# Changes to a helical minibinder against alp41

A phenylalanine on a β-strand, flanked by other aromatic side chains, marks the binding site on the target, ADP-ribosylation factor-like protein alp41. Every structure here, like every gain, loss or tie, is a computational estimate and not a measurement.

Target sequence: MGLLTILRQQKLKEREVRVLLLGLDNAGKTTILKCLLNEDVNEVSPTFGFQIRTLEVEGLRFTIWDIGGQKTLRNFWKNYFESTEAIIWVVDSLDDLRLEECRNTLQELLVEEKLLFTSILVLANKSDVSGALSSEEISKILNISKYKSSHWRIFSVSALTGLNIKDAISWLANDLKEIKLGTIDY

Starting binder, 70 residues: NPLTRRQLREMAAILAEMEAFQEEFGEVAREAERAEEEGDEELLERDFRRLAAIMRIMYRLWDRYLEVEQ

The predicted pose of the binder on its target:
Amino acid sequence: MGLLTILRQQKLKEREVRVLLLGLDNAGKTTILKCLLNEDVNEVSPTFGFQIRTLEVEGLRFTIWDIGGQKTLRNFWKNYFESTEAIIWVVDSLDDLRLEECRNTLQELLVEEKLLFTSILVLANKSDVSGALSSEEISKILNISKYKSSHWRIFSVSALTGLNIKDAISWLANDLKEIKLGTIDY
Amino acid sequence: NPLTRRQLREMAAILAEMEAFQEEFGEVAREAERAEEEGDEELLERDFRRLAAIMRIMYRLWDRYLEVEQ
Repeated sequence: MGLLTILRQQKLKEREVRVLLLGLDNAGKTTILKCLLNEDVNEVSPTFGFQIRTLEVEGLRFTIWDIGGQKTLRNFWKNYFESTEAIIWVVDSLDDLRLEECRNTLQELLVEEKLLFTSILVLANKSDVSGALSSEEISKILNISKYKSSHWRIFSVSALTGLNIKDAISWLANDLKEIKLGTIDY
Repeated sequence: NPLTRRQLREMAAILAEMEAFQEEFGEVAREAERAEEEGDEELLERDFRRLAAIMRIMYRLWDRYLEVEQ
């Protein structure tokens, strides 16, 4: 295997990104995925199990693993953490009653050593509806600033209207490119 | 470069295999929900082991899919 072939293979691998799409059940994960793919967001059914979708963003190919968010399945999420480069965490901005559960679940996830260098994108979904909590309020409740990595950000978004979805995914792509460029230097 | 017929056949076979495991995952996940509601901890533990096994298979199948696509 020649040097140019090795460099080409490394460059191709650096364009591939494994992304987990996580969050509590009914947070709108599948609706966000459809919005990202320009599909009809009004034809959403509950996700039983998982689905895999691909998306080209800023020169990267995201492979997004959309995993069911039911309580019974949350202990299962840890089986996906190996080789995960990013997590998209979806929060229902209207669901005050479940924010404590959301915080506890996210914090258990964030202490995993396998996620130490993983970029975290928090999507505060349903922000188009009156009464939705702001991204600042949700960030404080989730206590995500205690995450050891600096590679996280929260956006107020709406899967139904498309609000801020493109900006959020572009931030994630650019954050991942900065990480990948750092690894190339070595 | 366009994909060869061999690549397309192998990729299609991988996707079909993944679809079967996705269906089993859903069935086992529903069983696990019932086991948890009924307090059947032995069944719940078996279901979790099967779900984890399916996902390890799915990760391998997806990696093979990407390798064949190249």

That phenylalanine is target Phe50, which forms a hydrophobic patch with Trp65, Phe76 and Tyr80. The binder lays two helices across it, reaching target Thr72 at one end and Arg61 at the other. Each trial changes the incumbent, the best binder design so far.

## Trial 1: Met58→Arg

In the prediction, Met58→Arg appears to compromise binding severely. The methionine, on helix 2, rests against target Phe50 and Trp65, whereas the arginine variant cannot be placed reliably. Burying a long, charged side chain against these rings is probably costly.

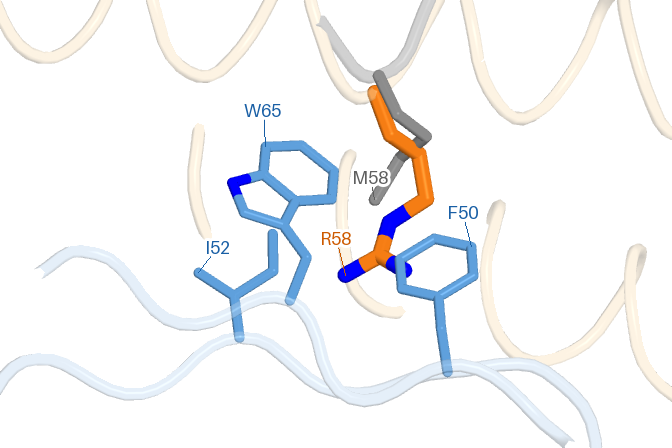
Met58→Arg laid onto the earlier design's pose, with the old side chain gray, the new one orange, and target Phe50, Ile52 and Trp65 blue. The close-ups each come from a single predicted structure, whose polar contacts are dashed; a bond that most other predictions lack is treated as absent in the text.

## Trial 2: Glu33→Asp

Glu33→Asp is likely a wash. On helix 1, the shorter acid trades packing against target Thr72 for a hydrogen bond to it, and binder Arg30 picks up target Phe48. These shifts seem to add little overall, and the incumbent stays.

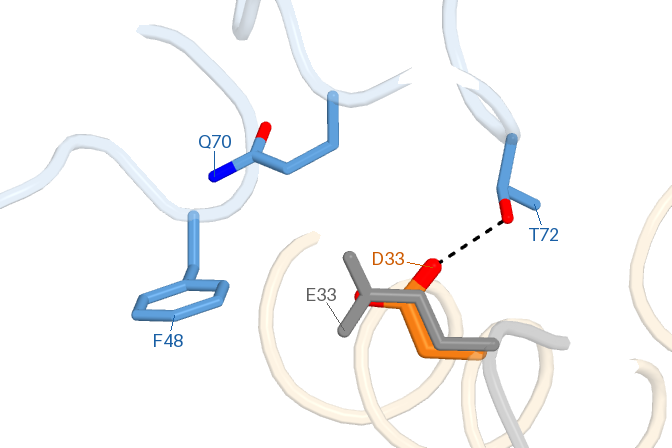
Glu33→Asp with target Phe48, Gln70 and Thr72.

## Trial 3: Glu69→Leu

Relative to the incumbent, Glu69→Leu is predicted to bind worse. The glutamate, at the end of helix 2, forms a salt bridge with target Arg61. Leucine cannot pair with that charge, which may be why the variant's placement becomes uncertain.

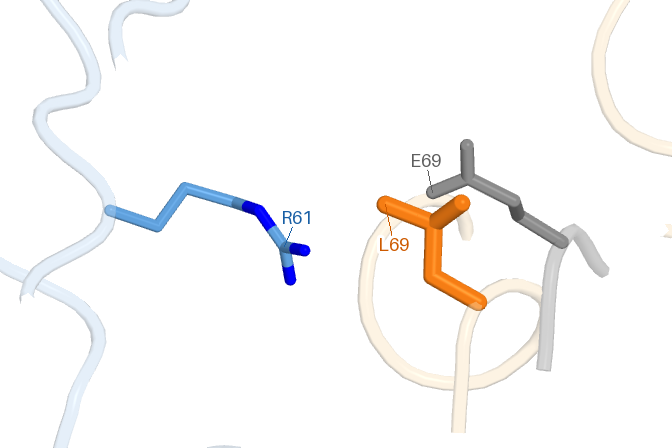
Glu69→Leu with target Arg61.

## Trial 4: Phe25→Tyr + Phe48→Leu + Tyr59→Phe

Checked against the incumbent, Phe25→Tyr + Phe48→Leu + Tyr59→Phe computes as better, and all three changes carry forward. On helix 1, Tyr25 keeps the packing against target Gly49 and Phe50, leaves Phe76, and hydrogen-bonds to Tyr80 through its new hydroxyl. On helix 2, Leu48 meets target Phe76, whereas the old ring lay against polar Thr72 and Asn75. Binder Phe59 still contacts target Arg18, Trp65 and Tyr80 but gives up a hydrogen bond to the Tyr80 backbone.

Matching leucine with a nonpolar partner may help, as may the new hydrogen bond, but no single change can be credited.

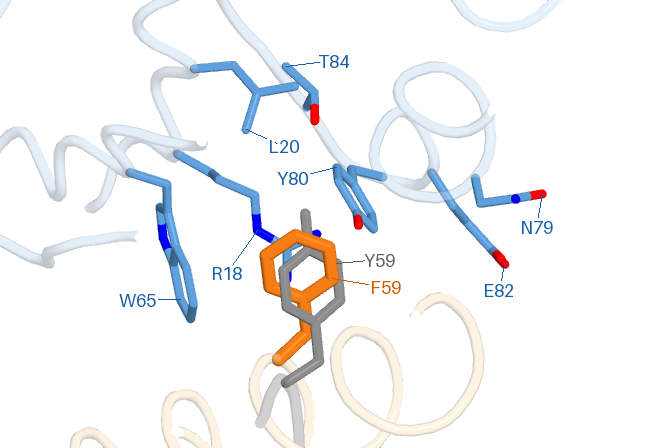
Tyr59→Phe with target Arg18, Leu20, Trp65, Asn79, Tyr80, Glu82 and Thr84.

## Trial 5: Glu33→Ser

Glu33→Ser yields a binder modelled as equivalent to the incumbent and is not kept. Both side chains only graze target Gln70 and Thr72, so length and charge probably matter little here. Binder Met55 gains a contact with target Ile67, without evident benefit.

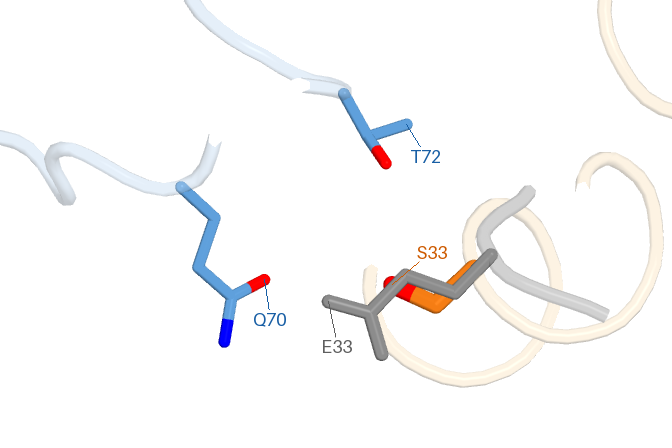
Glu33→Ser with target Gln70 and Thr72.

## Trial 6: Gly26→Pro

For Gly26→Pro, the computed verdict is a gain, and the variant becomes the incumbent. The helix 1 glycine hardly reaches target Phe48, while the proline ring sits against both Phe48 and Gly49 in the target's loop. Elsewhere, binder Met55 reaches target Ile67, and binder Tyr25 loses its hydrogen bond to target Tyr80. Proline often disrupts helices, but here its compact nonpolar surface seems to repay any strain.

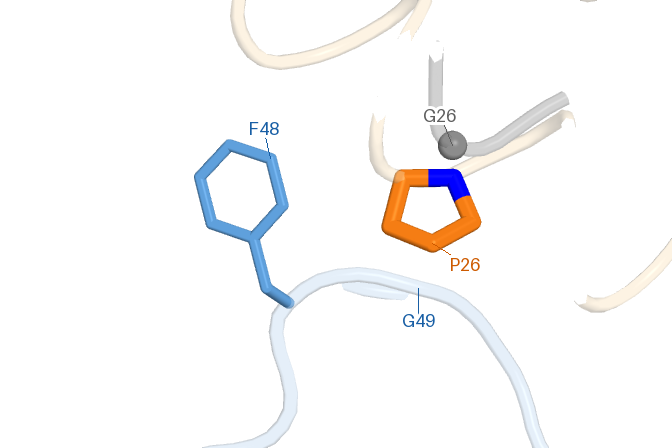
Gly26→Pro with target Phe48 and Gly49.

## Trial 7: Leu66→Tyr

As modelled, Leu66→Tyr appears to weaken binding. Late in helix 2, the leucine touches target Glu16, and tyrosine extends that to Leu12 and Arg61. Binder Trp62 adds a hydrogen bond to target Glu16 and packing against Ile52, while binder Glu69 no longer sits near the like charge of Glu16. These contacts look favorable and do not explain the loss, so leucine stays despite its smaller footprint.

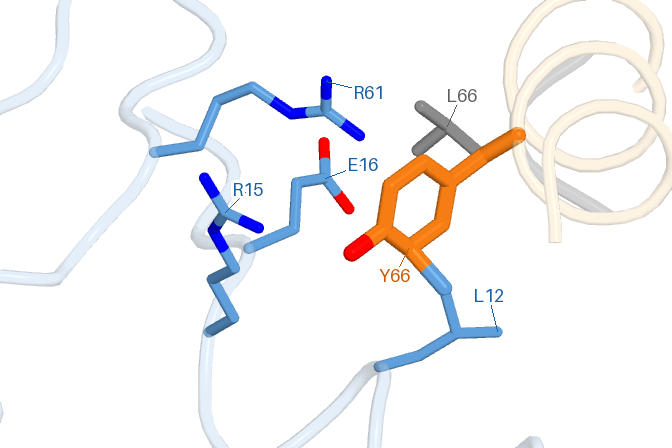
Leu66→Tyr with target Leu12, Arg15, Glu16 and Arg61.

## Trial 8: Glu36→Asp

Glu36→Asp is likely neither an improvement nor a setback. The shorter acid on helix 1 still touches and hydrogen-bonds to target Thr72, suggesting some slack in reach. Binder Tyr25 regains its bond to target Tyr80 and binder Ala29 meets target Leu73, but the incumbent holds.

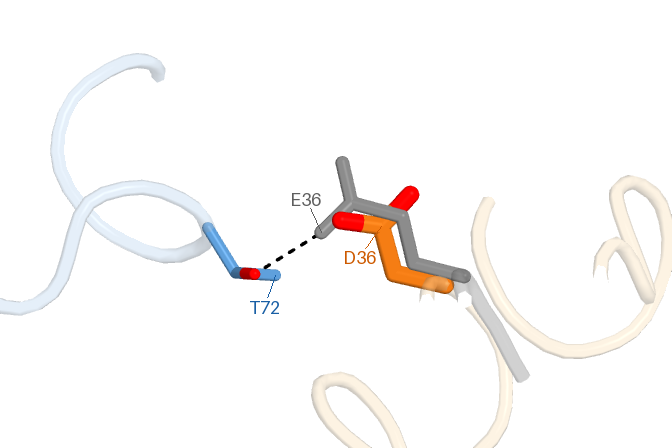
Glu36→Asp with target Thr72.

## Trial 9: Glu36→Gln

Compared with the incumbent, Glu36→Gln is expected to bind about the same, and it is not adopted. The neutral amide preserves both the packing and the hydrogen bond with target Thr72. Taken with the aspartate result, this suggests that the threonine accepts a polar partner with or without charge.

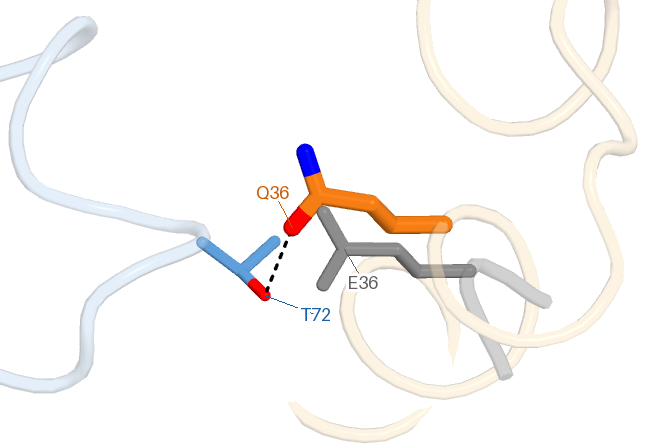
Glu36→Gln with target Thr72.

## Trial 10: Gln22→Trp

With the incumbent as reference, Gln22→Trp computes as far worse. The glutamine on helix 1 lies against target Phe50, and with tryptophan no dependable arrangement of the complex emerges. The bulky indole probably cannot fit so close to the target's strand.

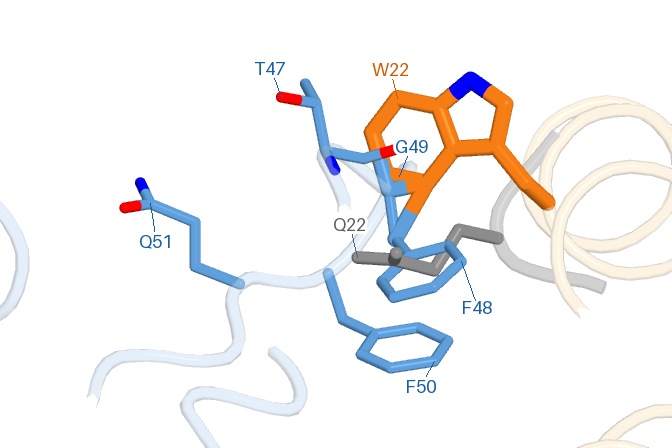
Gln22→Trp with target Thr47, Phe48, Gly49, Phe50 and Gln51.

## Trial 11: Gln22→Tyr + Ala52→Gln + Met55→Tyr

Gln22→Tyr + Ala52→Gln + Met55→Tyr yields a binder predicted to be much looser. In the incumbent, Gln22 contacts target Phe50, while on helix 2 Ala52 skims target Phe76 and Asn79 and Met55 nestles among target Phe50, Trp65, Ile67 and Tyr80. The variant has no trustworthy docked position. Rigid rings may crowd spaces that flexible side chains fit, though the blame cannot be divided among the three changes.

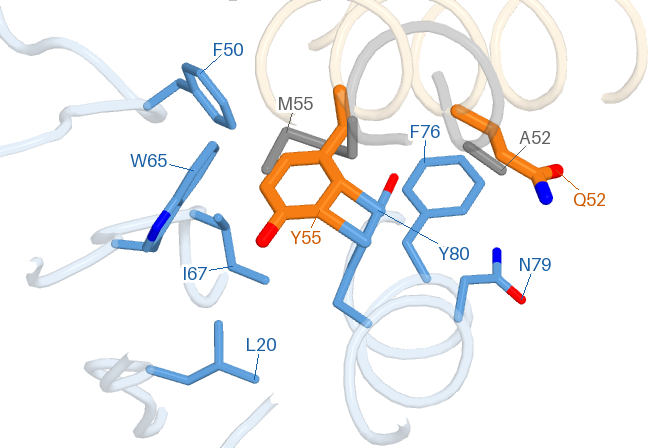
Met55→Tyr and Ala52→Gln with target Leu20, Phe50, Trp65, Ile67, Phe76, Asn79 and Tyr80.

## Trial 12: Leu51→Lys

The predicted verdict on Leu51→Lys is a large loss. The helix 2 leucine only brushes target Leu73 and Tyr80, and lysine instead leans on Thr72. Binder Glu36 loses its hydrogen bond to that threonine, although binder Gln22 gains one to the backbone of target Phe50. A charge in these largely nonpolar surroundings may disturb the interface or the binder's own packing.

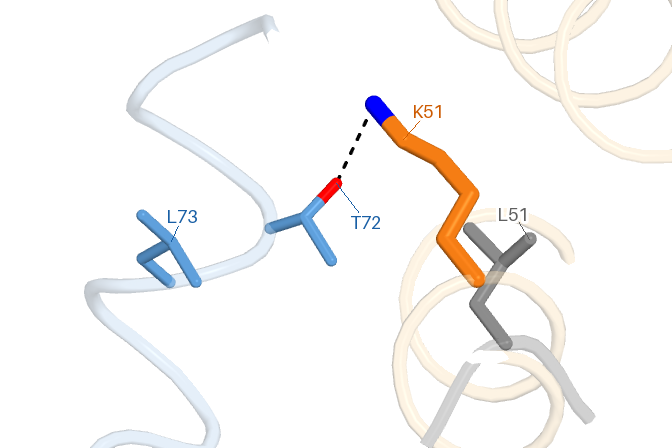
Leu51→Lys with target Thr72 and Leu73.

## Trial 13: Glu69→Lys

By the calculation, Glu69→Lys appears to impair binding. Reversing the charge removes an unfavorable approach to target Glu16, but it also breaks the salt bridge with target Arg61, and lysine finds no lasting partner. Since leucine also loses here, the bridge seems worth more than the nearby repulsion costs.

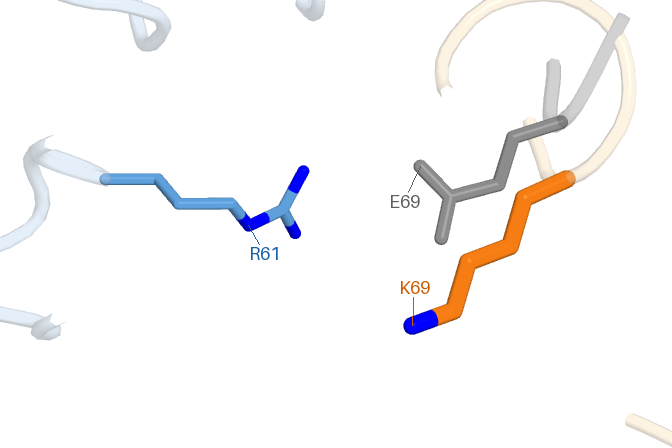
Glu69→Lys with target Arg61.

## Trial 14: Trp62→Asn

Trp62→Asn is likely a setback. From helix 2, the tryptophan spans target Thr54, Thr63 and Trp65 and hydrogen-bonds to Thr63. Asparagine retains only the Trp65 contact, and is presumably too small to cover this stretch of sheet.

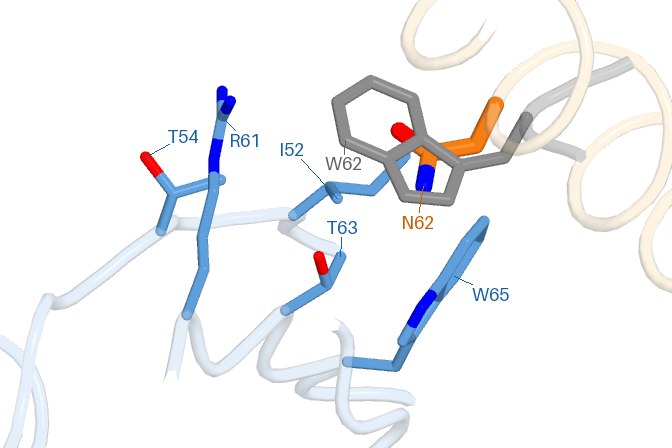
Trp62→Asn with target Ile52, Thr54, Arg61, Thr63 and Trp65.

## Trial 15: Met58→Ala

Relative to the incumbent, Met58→Ala is predicted to bind far better, and it carries forward. Alanine still touches target Phe50 and Trp65. Binder Met18 now reaches target Phe50 and Ile52, and binder Gln22 hydrogen-bonds to the Phe50 backbone. Removing bulk plausibly lets helix 1 settle against the strand, which also fits the large loss with the longer, charged arginine.

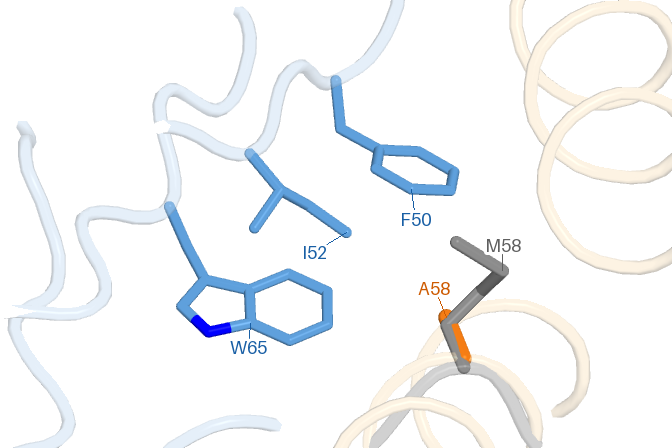
Met58→Ala with target Phe50, Ile52 and Trp65.

## Trial 16: Gln22→Arg

Set against the incumbent, Gln22→Arg computes as worse. Arginine keeps both the packing and the backbone hydrogen bond at target Phe50. However, binder Pro26 loses target Gly49, and binder Glu33 loses target Phe48. The larger side chain may nudge helix 1 away from the loop, in line with the losses in variants carrying bulky rings here.

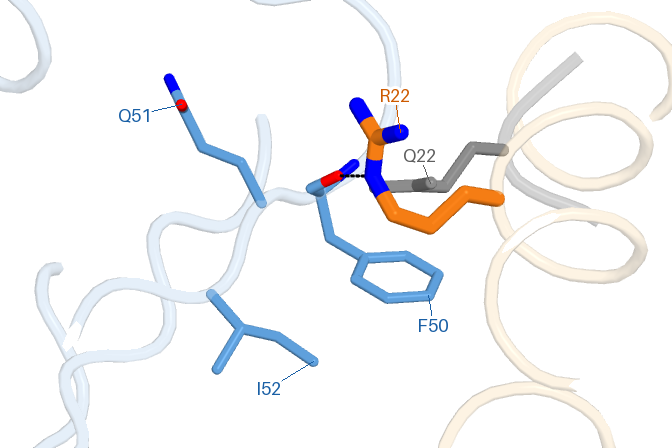
Gln22→Arg with target Phe50, Gln51 and Ile52.

## The resulting design

The best design comes from trial 15 and carries Phe25→Tyr + Gly26→Pro + Phe48→Leu + Met58→Ala + Tyr59→Phe. It is predicted to bind far better than the starting binder, and its interface is modelled with confidence.

Final sequence: NPLTRRQLREMAAILAEMEAFQEEYPEVAREAERAEEEGDEELLERDLRRLAAIMRIAFRLWDRYLEVEQ

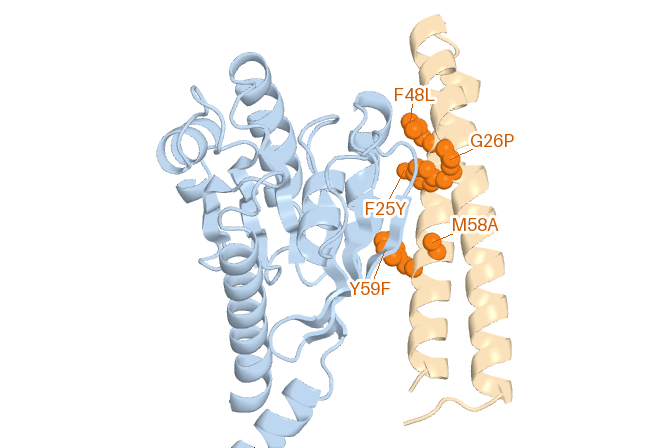
The whole final complex, with the target pale blue, the binder pale orange, and side chains that differ from the start as orange spheres.

## What this target wants

The predictions favor a close, uncrowded fit around target Phe50 and Trp65. On the binder, that means a small nonpolar residue at 58, a broad tryptophan at 62, and glutamine at 22 to bond with the target's backbone. Binder Met18, Met55 and Phe59 complete this cover, with Tyr25 and Leu48 reaching target Tyr80 and Phe76, though none of these five is tested alone. Proline is favored over glycine at binder position 26, against the target's Phe48 and Gly49 loop.

At the edges, the predictions favor an acid at binder position 69 to pair with target Arg61. Binder Asp63 makes a similar, untested bridge to target Arg18. Binder position 36 accepts glutamate, aspartate or glutamine opposite target Thr72, and position 33 tolerates the smaller polar residues tried.

The changes to avoid in the binder are positive charge at 51, 58 or 69, larger side chains at 22, tyrosine at 66, and a small polar residue at 62. Extra contacts alone do not ensure better predicted binding, and the largest computed gain comes from making a side chain smaller.